# Shaping a minibinder around an exposed phenylalanine of VapC

A phenylalanine projects from a helix of ribonuclease VapC, from the DPANN group, offering its aromatic ring to a 64-residue helical minibinder. All structures here are computed, and every effect reflects how a prediction model rates the interface, with nothing measured.

Target sequence: MILLDTDIFIDHLRNVKSALDFFESLQQRDDVFFSAITEAELIAGSENNDPEKKEVLLHFLFCWNKIEVTNPIAVLAGDLKRKYNFLLPDAIIAATALHNNMEILTRNLKDFKKIKGLIVKAPY

Starting binder: MPFSPDLSEEQKAALEEIFRRFRERGAFTDEDRAIIERIADEFPDDDNPLFRRFMRRALQIARQ

Backbone model:
């Protein structure tokens, strides 16, 4: 089971070739996840003032498994933010992976590798 | 939306409405499932990988 960080989705939206190839490699997997906080971060982009662009984004996110920020994830995220001095979205993503025993795929390996017990890999 | 170019305008409108309501409700109705299944059966090997992935997910959720 893998959890995708927000930066991977941003690369895809920007048509970065390695991200396009990466998502194509996931077509046959059913164990690909992202946090609801990633959806919030992506929707907050100013390009989504265009309703057609927002619809394209929501249809793309539908292809993958969204994990809600539950009470235990929120509490753990607060602890991680305090302990490792993360920005809150990163703390929520890390808490989601730890709570659900997932590997994080991210371009930000250094920050996430500080967390004991977390498996972190680059997607490309 | 990267829908199959072979979808009729009626099929596109049906999917868009189903998924707009899905975002509000979190579930598909039995009627929604029947429409999703019919479209998936009509285009099982569509060349558009995003459309195939989209329909695969829709079927998985509708059958839960």
């Amino acid at each position: 089971m893998i959890l995708l960080d927000t930066d991977i989705f941003i690369d895809h939206l920007r048509n970065v070739k390695s991200a396009l190839d990466f998502f194509e490699s996931l077509q046959q997997r059913d164990d690909v996840f992202f946090s609801a906080i990633t959806e919030a971060e992506l929707i907050a982009g100013s390009e989504n003032n265009d309703p057609e662009k927002k619809e394209v984004l929501l249809h793309f996110l539908f292809c993958w498994n969204k994990i809600e920020v539950t009470n235990p994830i929120a509490v753990l995220a607060g602890d991680l933010k305090r302990k490792y001095n993360f920005l809150l979205p990163d703390a929520i993503i890390a808490a989601t992976a730890l709570h659900n025993n997932m590997e994080i795929l991210t371009r930000n390996l250094k920050d996430f590798k500080k967390i004991k017990g977390l498996i972190v890999k680059a997607p490309y | 939306m990267p829908f199959s170019p072979d979808l009729s305008e009626e099929q596109k409108a049906a999917l868009e409405e189903i998924f707009r309501r899905f975002r509000e409700r979190g579930a598909f109705t039995d009627e929604d499932r029947a429409i999703i299944e019919r479209i998936a059966d009509e285009f099982p090997d569509d060349d558009n990988p995003l459309f195939r992935r989209f329909m695969r997910r829709a079927l998985q959720i509708a059958r839960q």

That phenylalanine is target F62, which binder residues F19, F22, F28, F54, R57, A58 and I61 initially surround. Nearby, the target presents acidic E55 and D30 and polar Q27 and N65. Each variant is made from the best design so far, called the reference, and compared with it. All changes are in the binder.

## 1. R23S, R53F, F54V and R57K

Together, R23S, R53F, F54V and R57K are predicted to weaken binding. In the reference, R23 pairs with target E55, R53 hydrogen-bonds to the target backbone at Q27, R29 and C63, and F54 and R57 lie against target F62. The variant has no reliable placement, so the loss cannot be traced further.

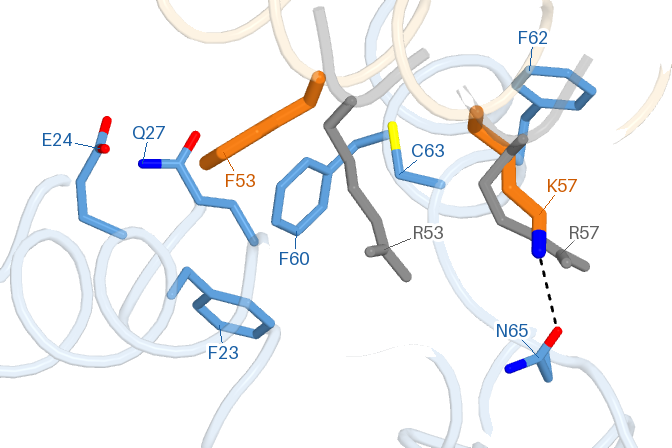
R53F and R57K near target Q27, F62, C63 and N65, with old side chains gray, new ones orange and target residues blue. These views use one predicted model apiece and draw its polar contacts as dashes; some don't hold up in repeat predictions, and the text doesn't count them.

## 2. F22M and F54Y

The variant with F22M and F54Y scores below the reference. M22 still touches target F62, while Y54 keeps target H59 and F62 but loses C63. Binder Q60 also gives up its hydrogen bond to target D30. The added hydroxyl may fit poorly, although losing the ring at 22 could matter too.

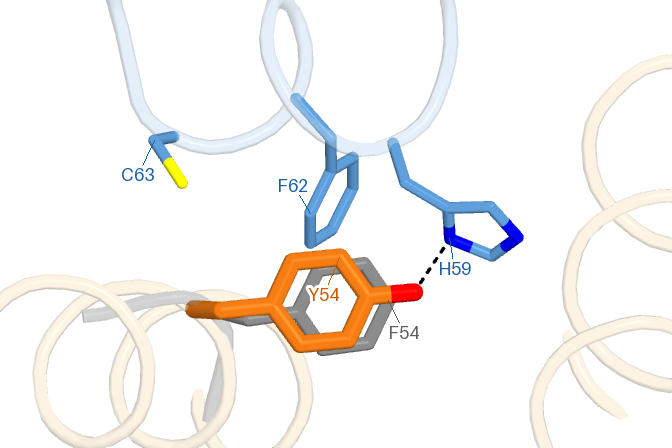
F54Y with target H59, F62 and C63.

## 3. F19H, R57N and A58V

Predicted affinity decreases with F19H, R57N and A58V. All three original residues touch target F62, and the model cannot place the variant with confidence. Greater polarity at 19, shorter reach at 57 or extra bulk at 58 could each disturb the pocket around that ring.

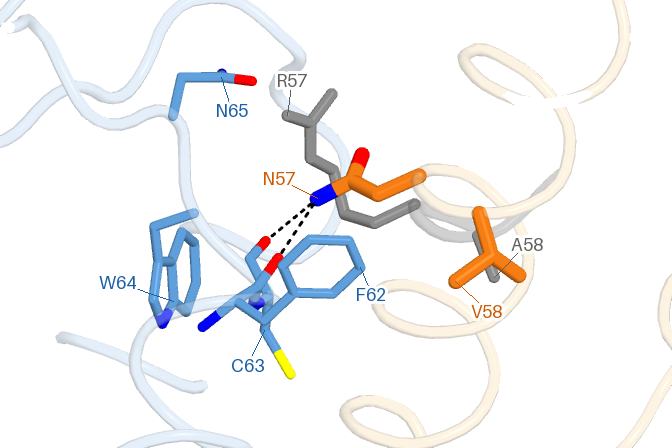
R57N and A58V beside target F62, C63, W64 and N65.

## 4. F22Y and R53T

Combining F22Y with R53T is predicted to be harmful, and no dependable complex emerges. Threonine is probably too short to reproduce the arginine's bonds to the target backbone, while tyrosine brings a polar group to a position bordering target F62.

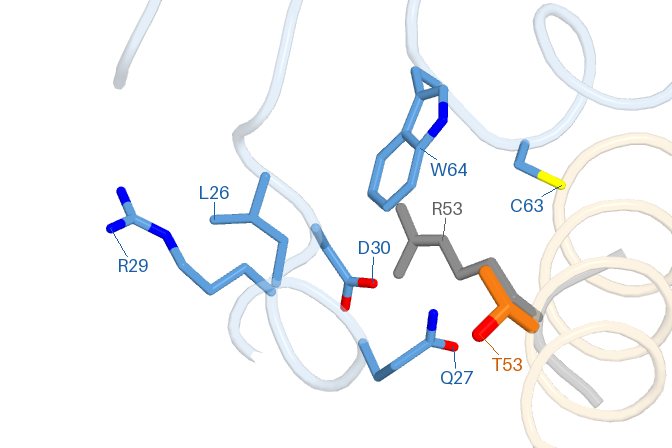
R53T overlaid on the reference pose, with target Q27, R29, D30 and C63.

## 5. F54Y and R57S

With F54Y and R57S, the binder is predicted to bind worse. Y54 hydrogen-bonds to target H59 but again loses C63. S57 retains target F62 without reaching C63 or N65, and binder R53 and Q60 lose their bonds to target D30. The new hydrogen bond apparently cannot offset these losses.

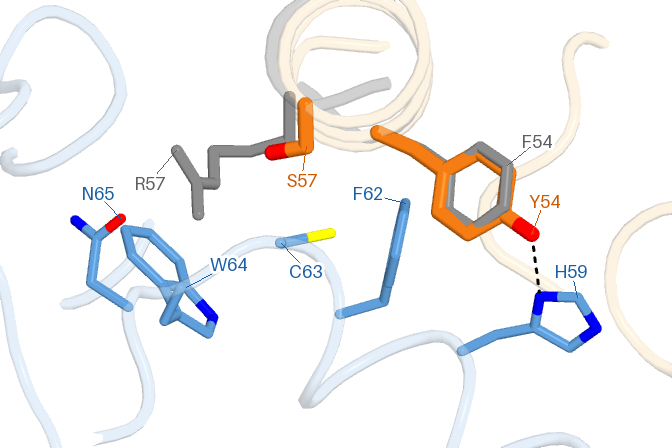
R57S and F54Y near target H59, F62, C63 and N65.

## 6. T29S and R57Q

T29S and R57Q are predicted to strengthen binding, and this variant becomes the reference. Q57 preserves the arginine's contacts with target F62, C63 and N65 and adds a hydrogen bond to the W64 backbone. Binder R56 also engages target Q28, though R53 and Q60 lose bonds to target D30. Since position 29 has no persistent contact, the likelier contributor is glutamine, whose amide both donates and accepts hydrogen bonds.

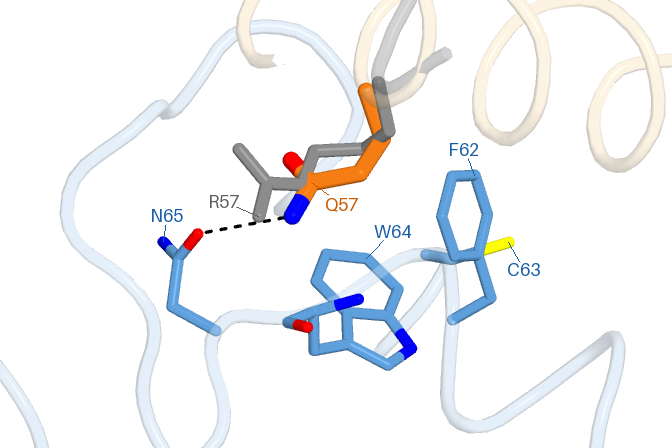
R57Q with target F62, C63, W64 and N65.

## 7. F3L, F19M and F54V

Predicted affinity falls sharply with F3L, F19M and F54V, and the binding pose becomes uncertain. In the reference, all three rings contact target H59, with F19 and F54 also meeting F62. The replacements remain hydrophobic, which suggests that size or aromatic shape matters somewhere in this group.

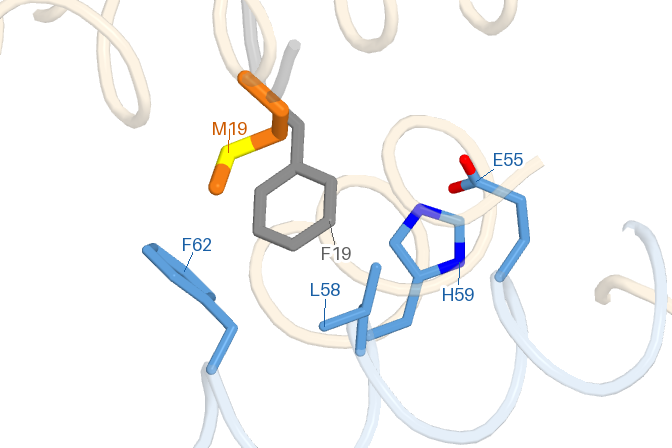
F19M superimposed on the reference pose, near target E55, L58, H59 and F62.

## 8. R21V, R56S and Q57R

R21V, R56S and Q57R are predicted to be harmless together, scoring about level with the reference, which is retained. Position 21 makes no lasting contact. S56 gives up target Q28 and D30, and R57 loses the bond to the target W64 backbone. New contacts from binder M1 to target H12, L20 and F60 may compensate.

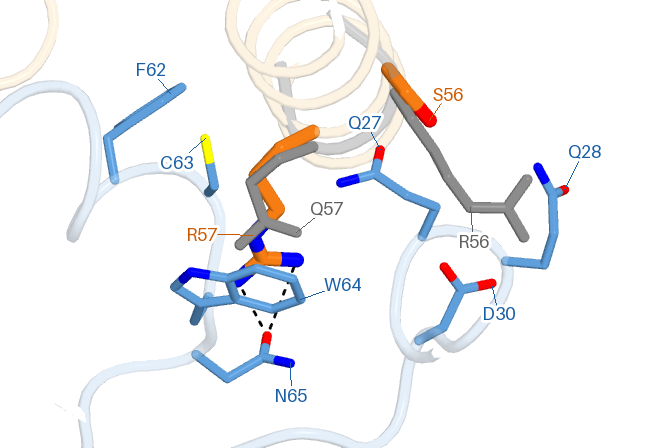
Q57R and R56S near target Q28, D30, W64 and N65.

## 9. P2N, D41A and Q60R

The variant carrying P2N, D41A and Q60R scores above the reference and replaces it. Where Q60 only rested against target D30, R60 adds a salt bridge and a hydrogen bond to target N65, plausibly thanks to its length and positive charge. N2 loses the proline's contacts with target V56 and H59, while position 41 stays clear of the target. Binder Q57 gains a bond to the target F62 backbone.

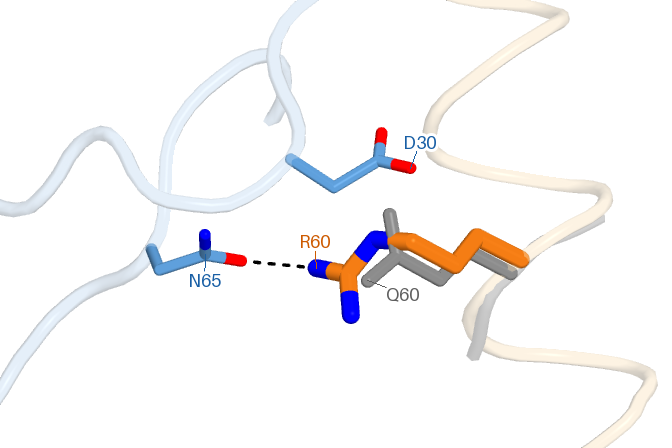
Q60R with target D30 and N65.

## 10. P5E and E16K

P5E and E16K are predicted to be helpful, and both are carried forward. Neither original residue steadily contacts the target, but K16 now lies against target E55, so the charge reversal probably suits this acidic spot. The binder's N-terminus also resettles, with M1 meeting target V56 and F60, and F3 touching H59.

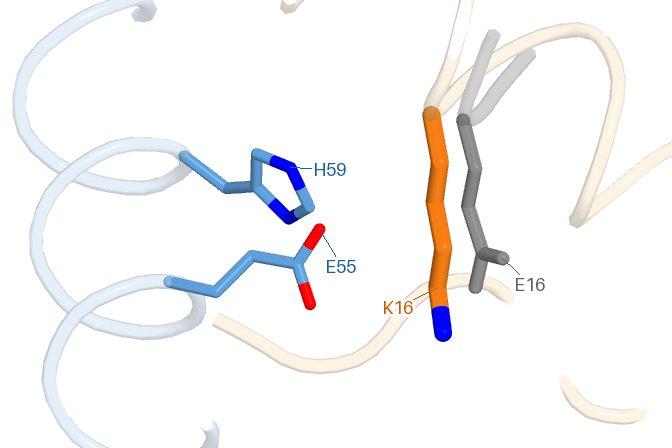
E16K beside target E55 and H59.

## 11. R20D and P49S

Introducing R20D and P49S is predicted to weaken binding considerably. R20 has no regular target partner, but D20 puts a negative charge near target E55. Binder K16 loses its contact with that glutamate, although R23 gains a salt bridge to it. S49, like the proline, only grazes target Q27, leaving repulsion as the likelier explanation.

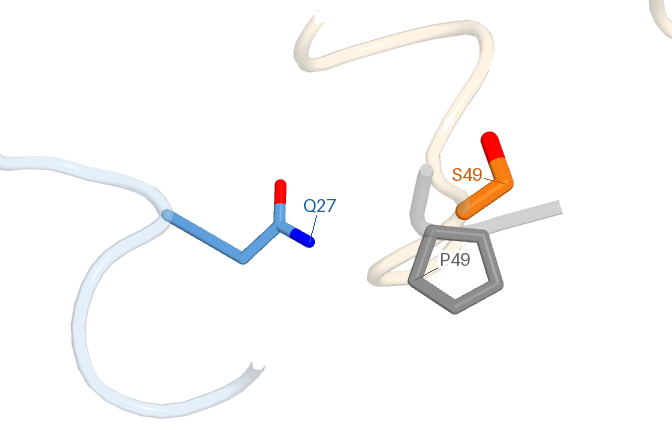
P49S next to target Q27.

## 12. M1Y, P49Y, L50T and R56Q

A variant with M1Y, P49Y, L50T and R56Q scores far below the reference. Y1 loses the methionine's hold on target V56, H59 and F60, and T50 also leaves F60. Q56 no longer bonds to target Q28 or D30, and binder R60 loses D30 too. Y49 gains contact with target E24 and Q27, evidently too little in exchange.

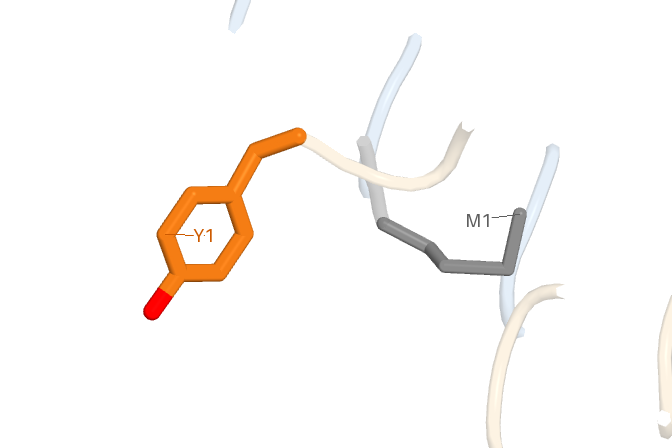
M1Y, with the old binder overlaid on the new pose and no target residue near enough to draw.

## 13. F19K and R53Y

With F19K and R53Y, the binder is predicted to bind much worse, and it adopts a different pose. Position 19 moves from target L58, H59 and F62 to C63, W64 and N65, while Y53 abandons the arginine's backbone bonds and meets target K66. Charging a hydrophobic contact while removing a polar anchor plausibly undermines the original arrangement.

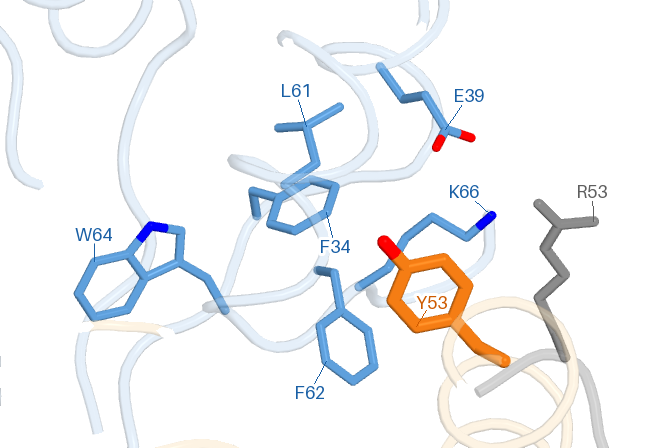
R53Y, with the old binder overlaid on the new pose, near target F62, W64 and K66.

## 14. F3M, F28W and Q57M

F3M, F28W and Q57M bring a large decrease in predicted affinity. M3 only brushes target H59, whereas W28 maintains contact with target F62. M57 still lies against target F62 and C63 but cannot reproduce the glutamine's hydrogen bonds to F62, W64 and N65. Filling the space at 57 may therefore be insufficient.

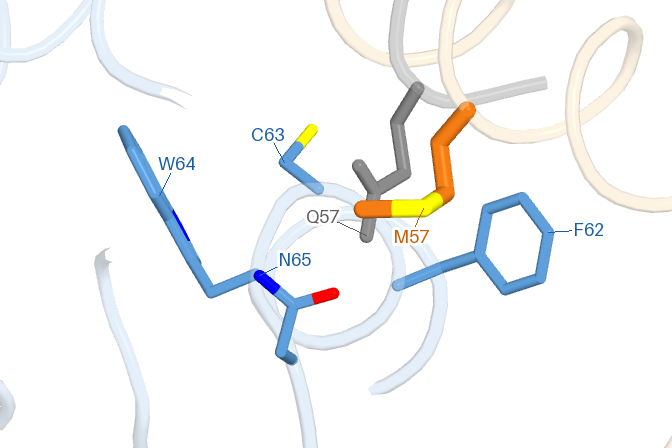
Q57M with target F62, C63, W64 and N65.

## 15. D6N, K12R, P44A and P49S

Predicted affinity increases with D6N, K12R, P44A and P49S, giving a new reference. Only position 49 contacts the target: S49 hydrogen-bonds to target E24 and, through its backbone, to Q27, which the proline merely skimmed. The same serine makes neither bond in variant 11, so its benefit seems to depend on the accompanying changes.

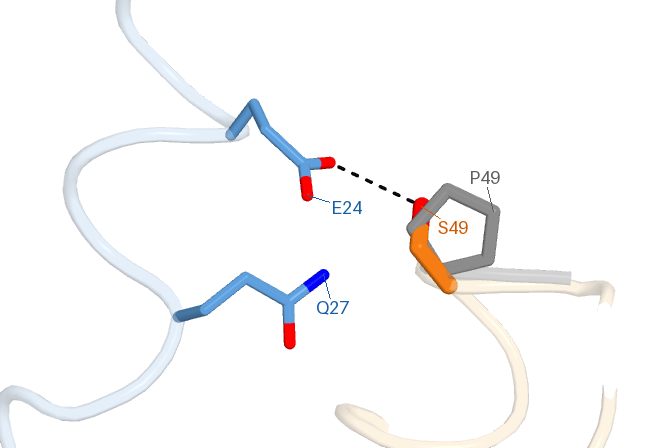
P49S with target E24 and Q27.

## 16. K16E, R23Q, Q57R and R60Q

K16E, R23Q, Q57R and R60Q are together predicted to be very harmful. E16 replaces a salt bridge to target E55 with like charges, and Q23 loses the arginine's pairing with target E39. R57 forfeits bonds to the target backbone at F62 and W64, while Q60 keeps only a hydrogen bond to target D30. Poorer charge matching probably contributes.

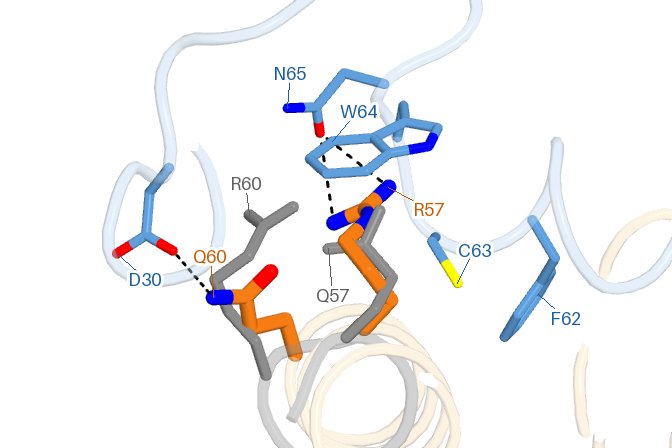
Q57R and R60Q near target D30, F62, W64 and N65.

## What this target wants from a binder

Variant 15 is the best design overall, combining the changes from variants 6, 9, 10 and 15. It scores far above the start, with a confidently predicted interface.

Final binder: MNFSENLSEEQRAALKEIFRRFRERGAFSDEDRAIIERIAAEFADDDNSLFRRFMRQALRIARQ

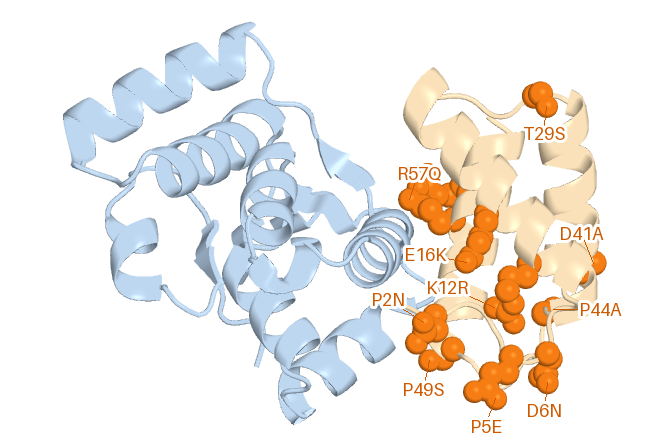
The final complex, with the target pale blue, the binder pale orange and side chains that differ from the start as orange spheres.

Because changes always come in groups, preferences at single positions are inferences. The predictions favor a hydrophobic pocket for target F62, built from binder F19, F22, F28, F54, A58 and I61. Beside it, binder M1, F3 and L50 cover target H59 and F60.

Around this core, the predictions favor arginine at 53 and glutamine at 57, both bonding to the target backbone. Positive side chains suit the target's acids: binder K16 meets E55, R23 meets E39, and R60 meets D30. Binder R56 also pairs with target D30, though its loss is tolerated in one variant. Serine at 49 can add bonds to target E24 and Q27.

The predictions argue against acidic residues at binder positions 16 and 20, near target E55, and against stripping hydrogen-bonding groups from position 57. They also favor leaving binder F19, R53 and F54 intact, since every variant that replaces one of them scores below its reference.